# Side-chain swaps in a minibinder against a formylmethanofuran dehydrogenase subunit E domain-containing protein

The target was a formylmethanofuran dehydrogenase subunit E domain-containing protein from Thermoprotei.

Target sequence: MVSVTTAPALALEEAAKLHGHKGPWLVLGYRAGARACEVFDPNDEFSLYCIVKTPLRTPYTCAVDGIQASTRCTLGKLSIRLEEASTDNIIYIFIDRKSGRRLELKLRPSAVKWIEELCRKDMSEAARRVEEESLWKLFEEKLYG

Starting binder sequence: MEPEYIYVISYDEKKDEIKLNVSKEKDEDGDYDEEFTFYIDEDGVYPDSPAKNNEIKFVFKGDASSKKVNAAIAFGQKLLEEQ

The predicted pose of the binder on its target:
């Protein structure tokens, strides 16, 4: 079961190249996935599974590209799936296949409104602000056994 | 019924505080002992009240780095194991 060869996750700027631009939702998803990797320290590109509960429309779904980039949980490997949810219930779920533990990052509704306000003014500035903001002012984080 | 969590991190907007609760695997008979709360800011770590058994709480004034939060999680888990 050990991978003979595994590549590191994409840097944020590489994720932006794949996605086509660096928007705040891409950054948000990237940071959420990076947190999951910090918590679980995955060994390879098959270690994690991800469930994204989100409105099934842009810009919210742009976070999926960020999550794939930081976690290597890609649709092509069937390691990520989406479920429809309202803007008040955006939740990124990461499951460590080895331990069975589950990390849930629920985007705070106030953070959604904050990001949307920033985007109305300047999307590049919104991305910068989301990249810099404290993770836990954006998300409530729960780890389950 | 209620999901068993290992830790929860939340933000109290009114107080501008990040709150971390670290849980212990529960016995069949939950315990209601006093809770230990720690405040963490740029000046240090301060206990607020005695507590424990199944949970240890940390409070970070303002922002908290991943390094500090991860250290607090590990410290809380170690304290709970030593009970």
């Amino acid at each position: 079961m050990v991978s003979v060869t595994t590549a590191p996750a994409l840097a944020l700027e590489e994720a932006a190249k794949l996605h086509g631009h660096k928007g705040p939702w891409l950054v948000l998803g990237y940071r959420a996935g990076a947190r999951a990797c910090e918590v679980f320290d995955p060994n390879d590109e098959f270690s994690l599974y991800c469930i994204v509960k989100t409105p099934l429309r842009t810009p919210y779904t742009c976070a999926v590209d960020g999550i794939q980039a930081s976690t290597r949980c890609t649709l092509g490997k069937l390691s990520i799936r989406l479920e429809e949810a309202s803007t008040d219930n955006i939740i990124y779920i990461f499951i460590d296949r080895k331990s069975g533990r589950r990390l849930e990052l629920k985007l705070r509704p106030s953070a959604v409104k904050w990001i949307e306000e920033l985007c109305r003014k300047d999307m590049s500035e919104a991305a910068r602000r989301v990249e810099e903001e404290s993770l836990w002012k954006l998300f409530e984080e729960k780890l389950y056994g | 019924m209620e999901p068993e969590y290992i830790y929860v991190i939340s933000y109290d907007e009114k107080k501008d505080e990040i709150k971390l609760n670290v849980s212990k695997e529960k016995d069949e008979d939950g315990d209601y002992d006093e809770e230990f709360t720690f405040y963490i800011d740029e000046d240090g770590v301060y206990p607020d009240s005695p507590a424990k058994n199944n949970e240890i709480k940390f409070v970070f004034k303002g922002d908290a780095s991943s390094k500090k939060v991860n250290a607090a999680i590990a410290f809380g888990q170690k304290l709970l194991e030593e009970q």

All structures and outcomes described here were computed, and none was measured experimentally.

## I6S, Y7S, I9V and E81N

In the binder's first strand, I6 lay against target R101 and L143–G145, Y7 hydrogen-bonded to target R35 and E141, and I9 rested on target W136 and E141. Helical E81 had no lasting contact. The four swaps were predicted to strengthen binding, and this candidate became the working design.

S6 touched only target Y144, but S7 and V9 kept backbone hydrogen bonds to target L143 and E141. Binder Y5, A64 and S66 gained backbone bonds to target G145, W136 and R35, respectively. Smaller side chains may have let the binder settle closer.

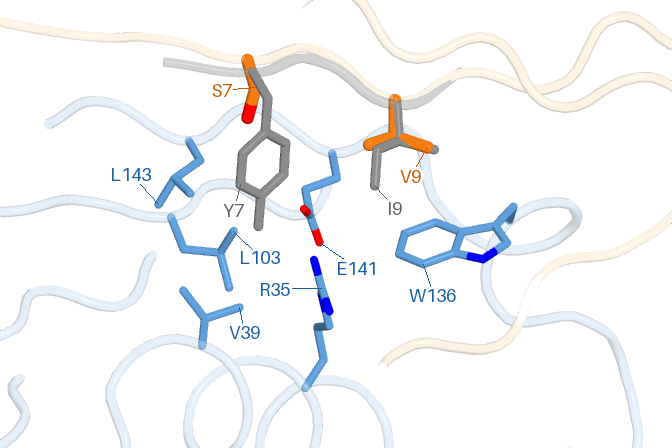
I9V and Y7S near target R35, W136, E141 and L143, with old side chains gray, new ones orange and target residues blue. The close-ups each come from a single predicted structure, whose polar contacts are dashed; a bond that most other predictions lack is treated as absent in the text.

## E4P, V8T, V9I and D63E

Binder V8 touched target K142, V9 touched target W136 and E141, and loop residue D63 hydrogen-bonded to target S134; E4 had no steady partner. Next to the working design, this candidate was predicted to bind far worse and was discarded.

T8 and I9 preserved their contacts, and P4 grazed target G145. However, E63 lost its partner, and the binder's helix lost bonds to target R35 and E38. Glutamate's extra length possibly spoiled the fit beside target S134.

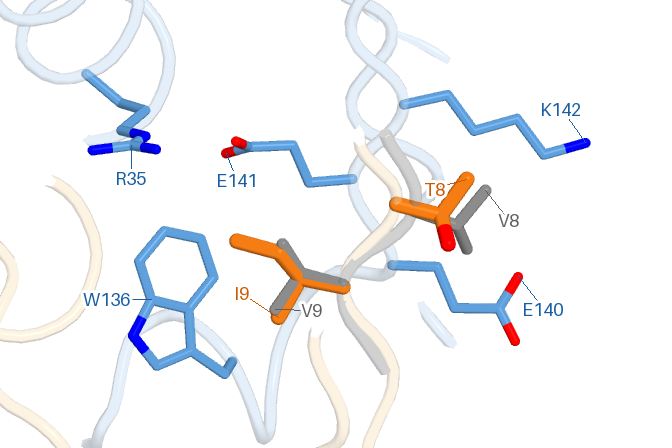
V9I and V8T near target W136, E140, E141 and K142.

## Y11R, E13L, S66T and K67I

Binder Y11 lay against target R108 and K137, while E13 formed a salt bridge with that arginine. In the helix, S66 hydrogen-bonded to target R35 and E38, and K67 brushed the latter. The candidate was dropped, with much weaker predicted binding.

It could not be placed reliably on the target. Adding a positive charge near target R108 while removing its acidic partner was plausibly unfavorable.

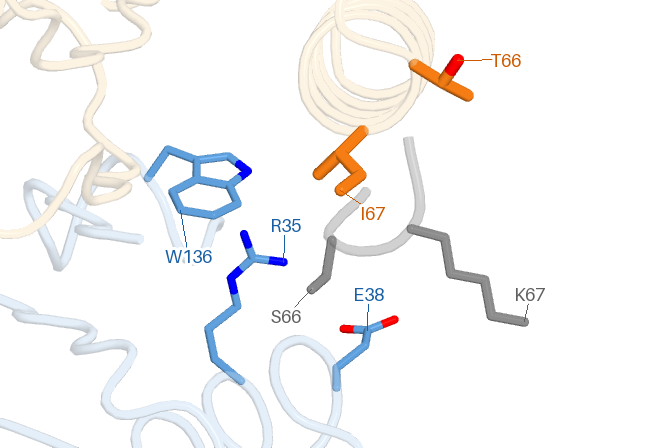
S66T and K67I overlaid on the earlier pose, near target R35, E38 and W136.

## Y5T, Y11F, E13A and D63E

Binder Y5 paired through its backbone with target G145, Y11 and E13 engaged target R108, and D63 bonded to target S134. The computed verdict was strongly destabilizing for binding, so the working design stood.

No dependable binding arrangement emerged. Alanine could not maintain the salt bridge, although the other swaps may also have contributed.

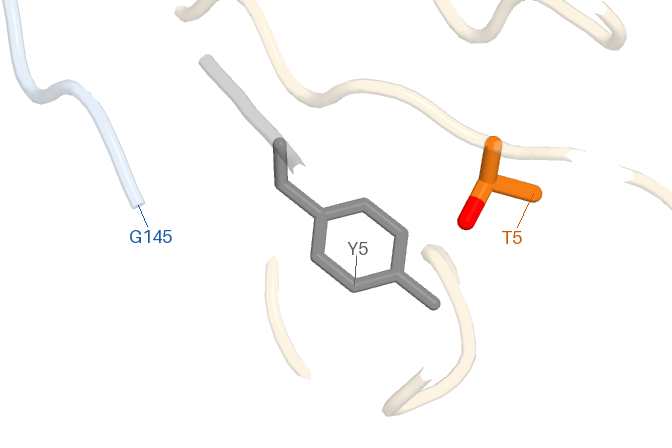
Y5T overlaid on the earlier pose, beside target G145.

## S66G and V69I

Both positions lay in the binder's helix, where S66 bonded to target R35 and E38, and V69 touched target W136. The pair was expected to strengthen binding and was carried into the working design.

G66 retained only the backbone bond to target R35, I69 stayed against the tryptophan, and binder V8 gained contact with target E140. Isoleucine may have covered the indole ring more fully, or glycine allowed a closer approach.

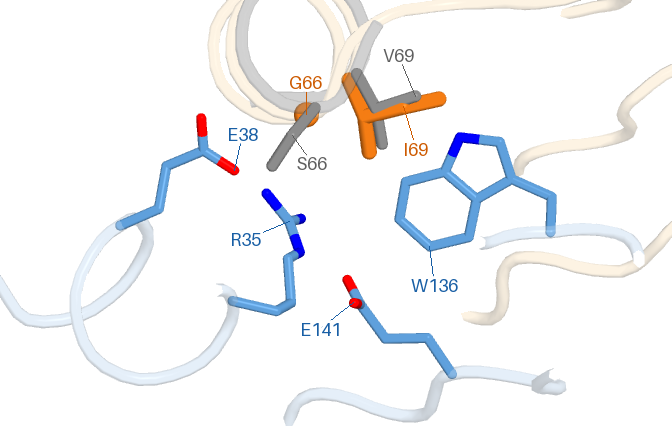
S66G and V69I near target R35, E38, W136 and E141.

## V8T and G76A

Binder V8 lay against target E140 and K142, while helical G76 had no steady contact. This candidate was predicted to bind about as well as the working design and was not adopted.

T8 kept the same neighbors, and A76 gained none. Threonine resembles valine in shape and suits strands, which probably explained the tolerance.

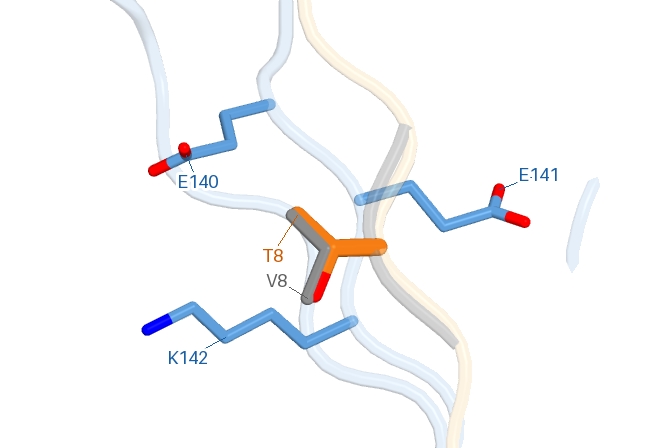
V8T near target E140, E141 and K142.

## Y5F, V8T, I18Y and D63Q

Binder Y5 and V8 ran along the target's terminal residues, second-strand I18 touched target W136, and D63 bonded to target S134. The candidate was set aside because modelled binding weakened.

F5 and T8 kept their contacts. Y18 touched target W136 and K137 and took over the bond to S134, while Q63 disengaged and binder A64 lost its backbone bond. The larger ring may have displaced that loop.

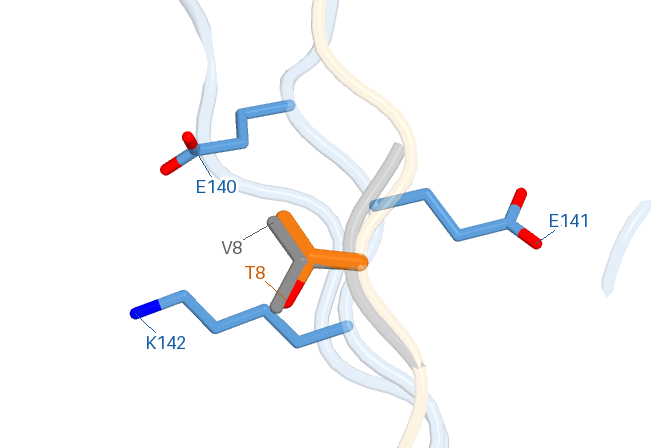
V8T beside target E140, E141 and K142.

## E13D and I18Y

Binder E13 paired with target R108, and I18 rested on target W136. These swaps were computed to destabilize binding and were not retained.

D13 preserved the salt bridge. Y18 again bonded to target S134, while binder D63 and A64 lost their hydrogen bonds. Because D63 itself was unchanged, this suggested competition between tyrosine and the loop.

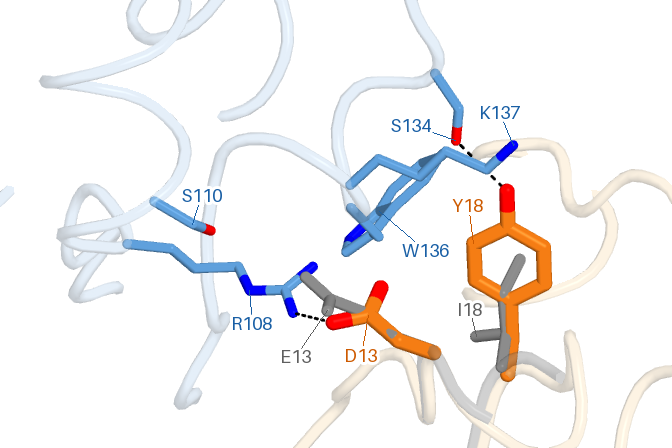
I18Y and E13D near target R108, S134, W136 and K137.

## I18Y and E42S

Binder I18 contacted target W136, whereas loop residue E42 had no lasting partner. The prediction was for greatly weakened binding, leaving the working design unchanged.

Y18 reached target S134, W136 and K137, and the same loop bonds disappeared. S42 stayed clear of the target, so the contacts did not explain the larger decline.

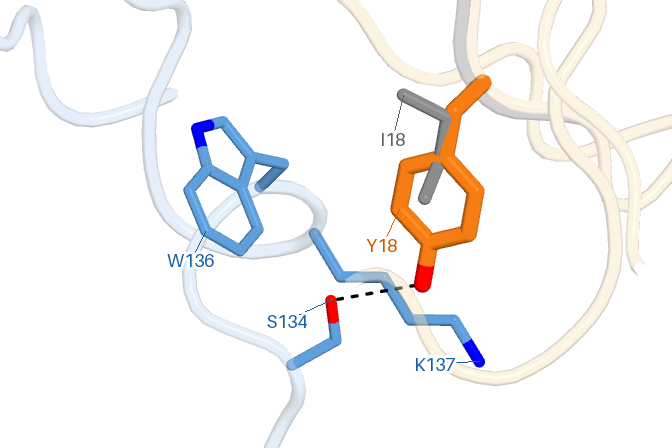
I18Y near target S134, W136 and K137.

## V8T, S10K, I18Y and E28K

Binder V8 touched target E140 and K142, S10 grazed target E140, and I18 met target W136; loop residue E28 had no steady contact. Against the working design, this candidate was expected to bind worse and was discarded.

K10 formed a salt bridge with target E140, which T8 no longer touched. Y18 once more bonded to target S134 as the loop bonds vanished, a loss the new charge pair apparently could not offset.

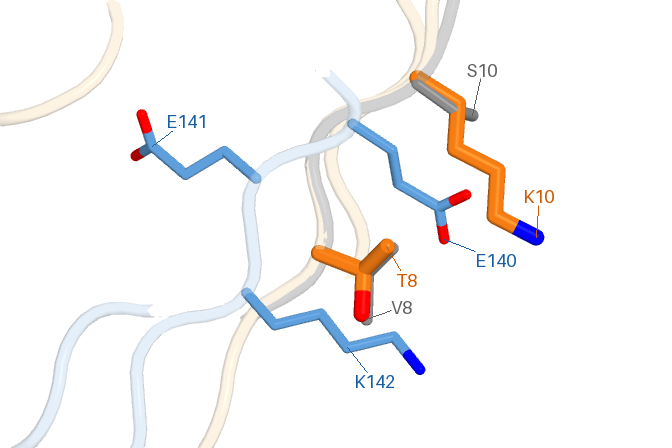
V8T and S10K near target E140, E141 and K142.

## I18E and G66A

Binder I18 lay on target W136, and the G66 backbone bonded to target R35. This candidate was dropped, its predicted binding being far poorer.

Its position on the target was uncertain. A carboxylate probably suited the tryptophan face poorly, though alanine's effect could not be separated.

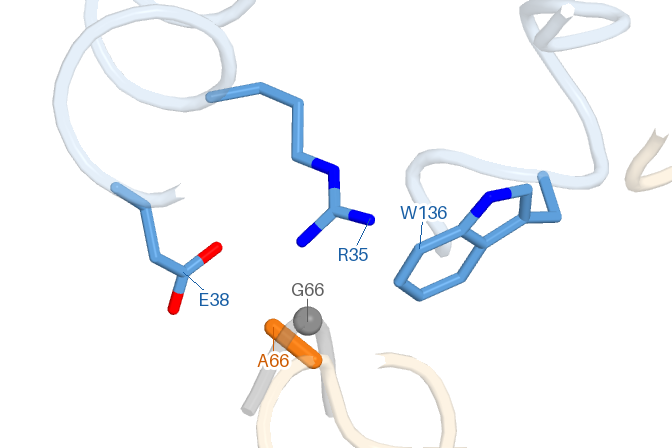
G66A overlaid on the earlier pose, near target R35, E38 and W136.

## D63W and A64F

In the loop before the binder's helix, D63 bonded to target S134 and the A64 backbone to target W136. The modelled effect was strongly destabilizing for binding, and neither swap was kept.

W63 found no steady partner, and F64 only brushed the tryptophan. Binder D16 regained a salt bridge with target K137, but the aromatic rings seemed too bulky for the loop's close approach.

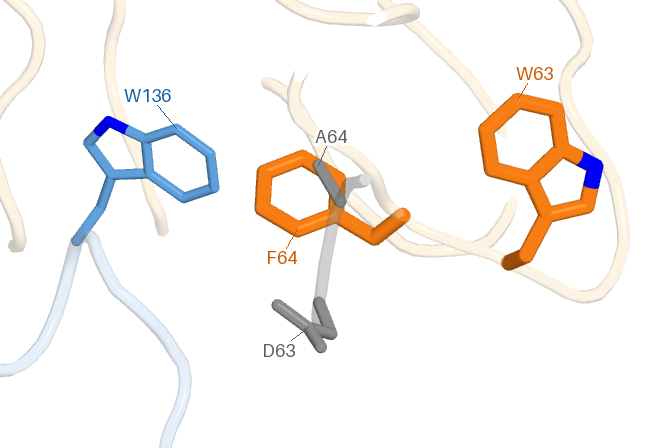
D63W and A64F near target W136, with the old binder overlaid on the new pose.

## S10G, Y11H, I18K and A64G

Binder S10 grazed target E140, Y11 touched target R108 and K137, and I18 and A64 engaged target W136. The swaps were predicted to weaken binding sharply and were discarded.

No reliable complex was obtained. Lysine near target K137 may have been repelled, and the glycines may have loosened the strand and loop.

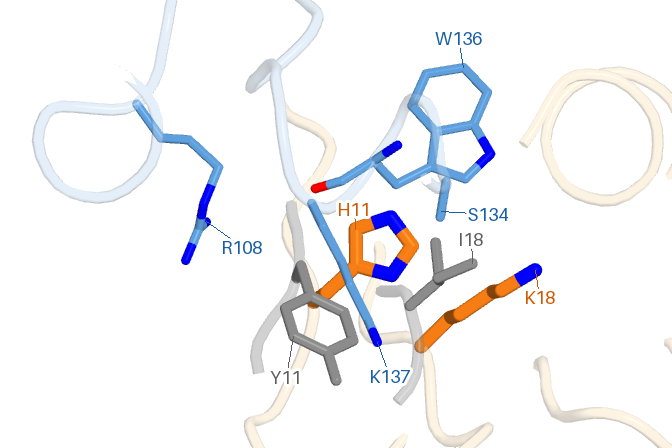
Y11H and I18K overlaid on the earlier pose, near target R108, S134, W136 and K137.

## V9H, D16E, D63T and A64L

Binder V9 rested on target W136 and E141, D16 brushed target K137, and D63 and A64 bonded to target S134 and W136. Compared with the working design, computed binding was far worse, and the candidate was set aside.

Its placement remained unresolved. Histidine and leucine possibly crowded the tryptophan.

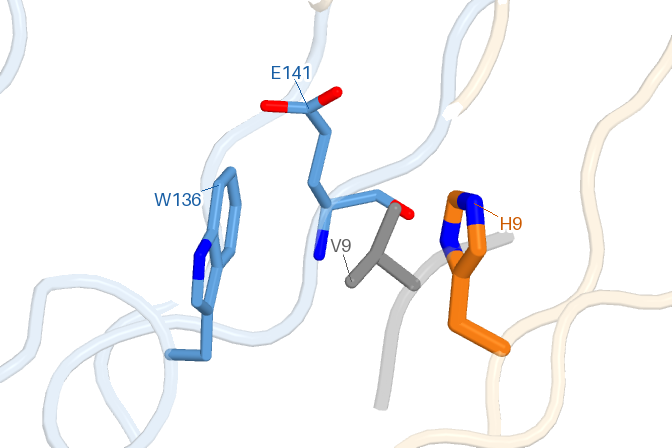
V9H overlaid on the earlier pose, near target W136 and E141.

## V9A, S10G, Y11H and E13V

Binder V9 touched target W136 and E141, S10 grazed target E140, and Y11 and E13 engaged target R108. The candidate was dropped for a large predicted loss of binding.

No trustworthy arrangement was found. Alanine offered less nonpolar surface, glycine favors strands poorly, and valine cannot form a salt bridge; any of these could have contributed.

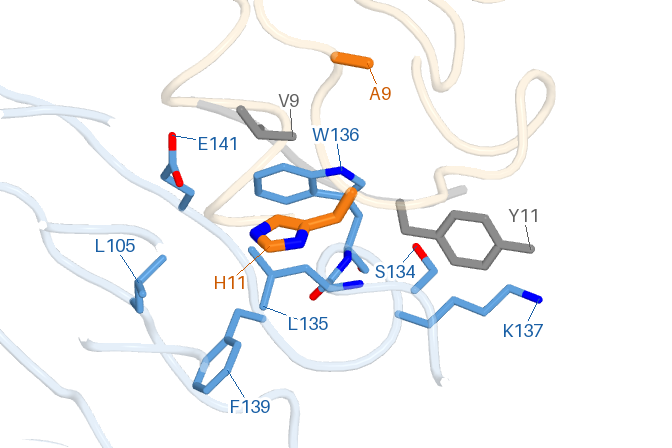
V9A and Y11H overlaid on the earlier pose, near target W136, K137 and E141.

## S6G, Y11T, E13R and D16G

Binder S6 touched target Y144, while Y11, E13 and D16 faced the basic patch of target R108 and K137. The computed verdict was heavily destabilizing for binding, and the working design remained.

The binder could not be positioned with confidence. Removing acidic groups and introducing arginine probably set like charges against each other.

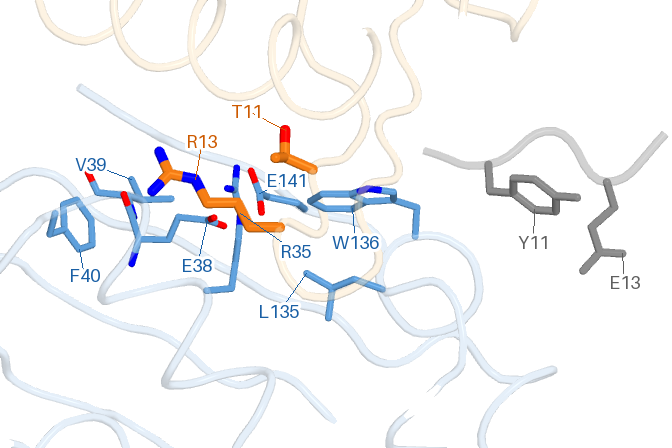
Y11T and E13R overlaid on the earlier pose, with target R35, E38, W136 and E141 drawn.

## V9H and G66Y

Binder V9 lay against target W136 and E141, and G66 bonded through its backbone to target R35. The pair was expected to weaken binding greatly and was not adopted.

The binding geometry was uncertain. Both swaps placed rings where small residues had approached the target closely, making crowding a plausible cause.

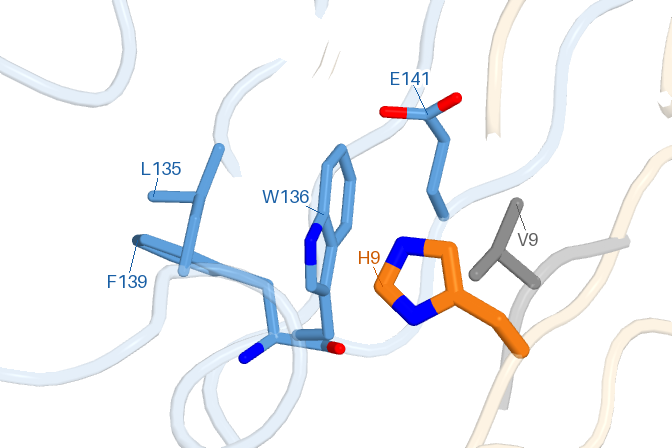
V9H near target L135, W136, F139 and E141.

## The final design and the target's preferences

The best design overall carried I6S, Y7S, I9V, S66G, V69I and E81N. It was predicted to bind better than the start, with a confidently modelled interface.

Final binder sequence: MEPEYSSVVSYDEKKDEIKLNVSKEKDEDGDYDEEFTFYIDEDGVYPDSPAKNNEIKFVFKGDASGKKINAAIAFGQKLLNEQ

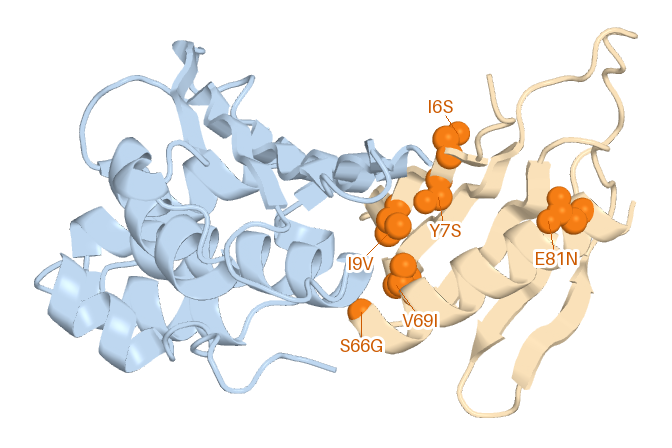
The final complex, with the target pale blue, the binder pale orange and side chains differing from the start as orange spheres.

Because swaps were always combined, individual preferences remained inferences. The predictions favored backbone pairing of binder positions 5, 7 and 9 with target G145, L143 and E141, with small side chains at 6 and 7 and valine or threonine at 8. Around target W136, they favored aliphatic binder residues: valine at 9 and isoleucine at 18 and 69. Target R108 appeared to suit tyrosine at binder position 11 and an acid at 13.

The predictions also favored binder D63 against target S134, small residues at 64 and 66 whose backbones could reach target W136 and R35, and N70 bonding to target R35 and E38. They disfavored candidates that added bulk at binder positions 9, 63, 64 or 66, placed tyrosine or a charge at 18, or introduced positive charge facing target R108 and K137.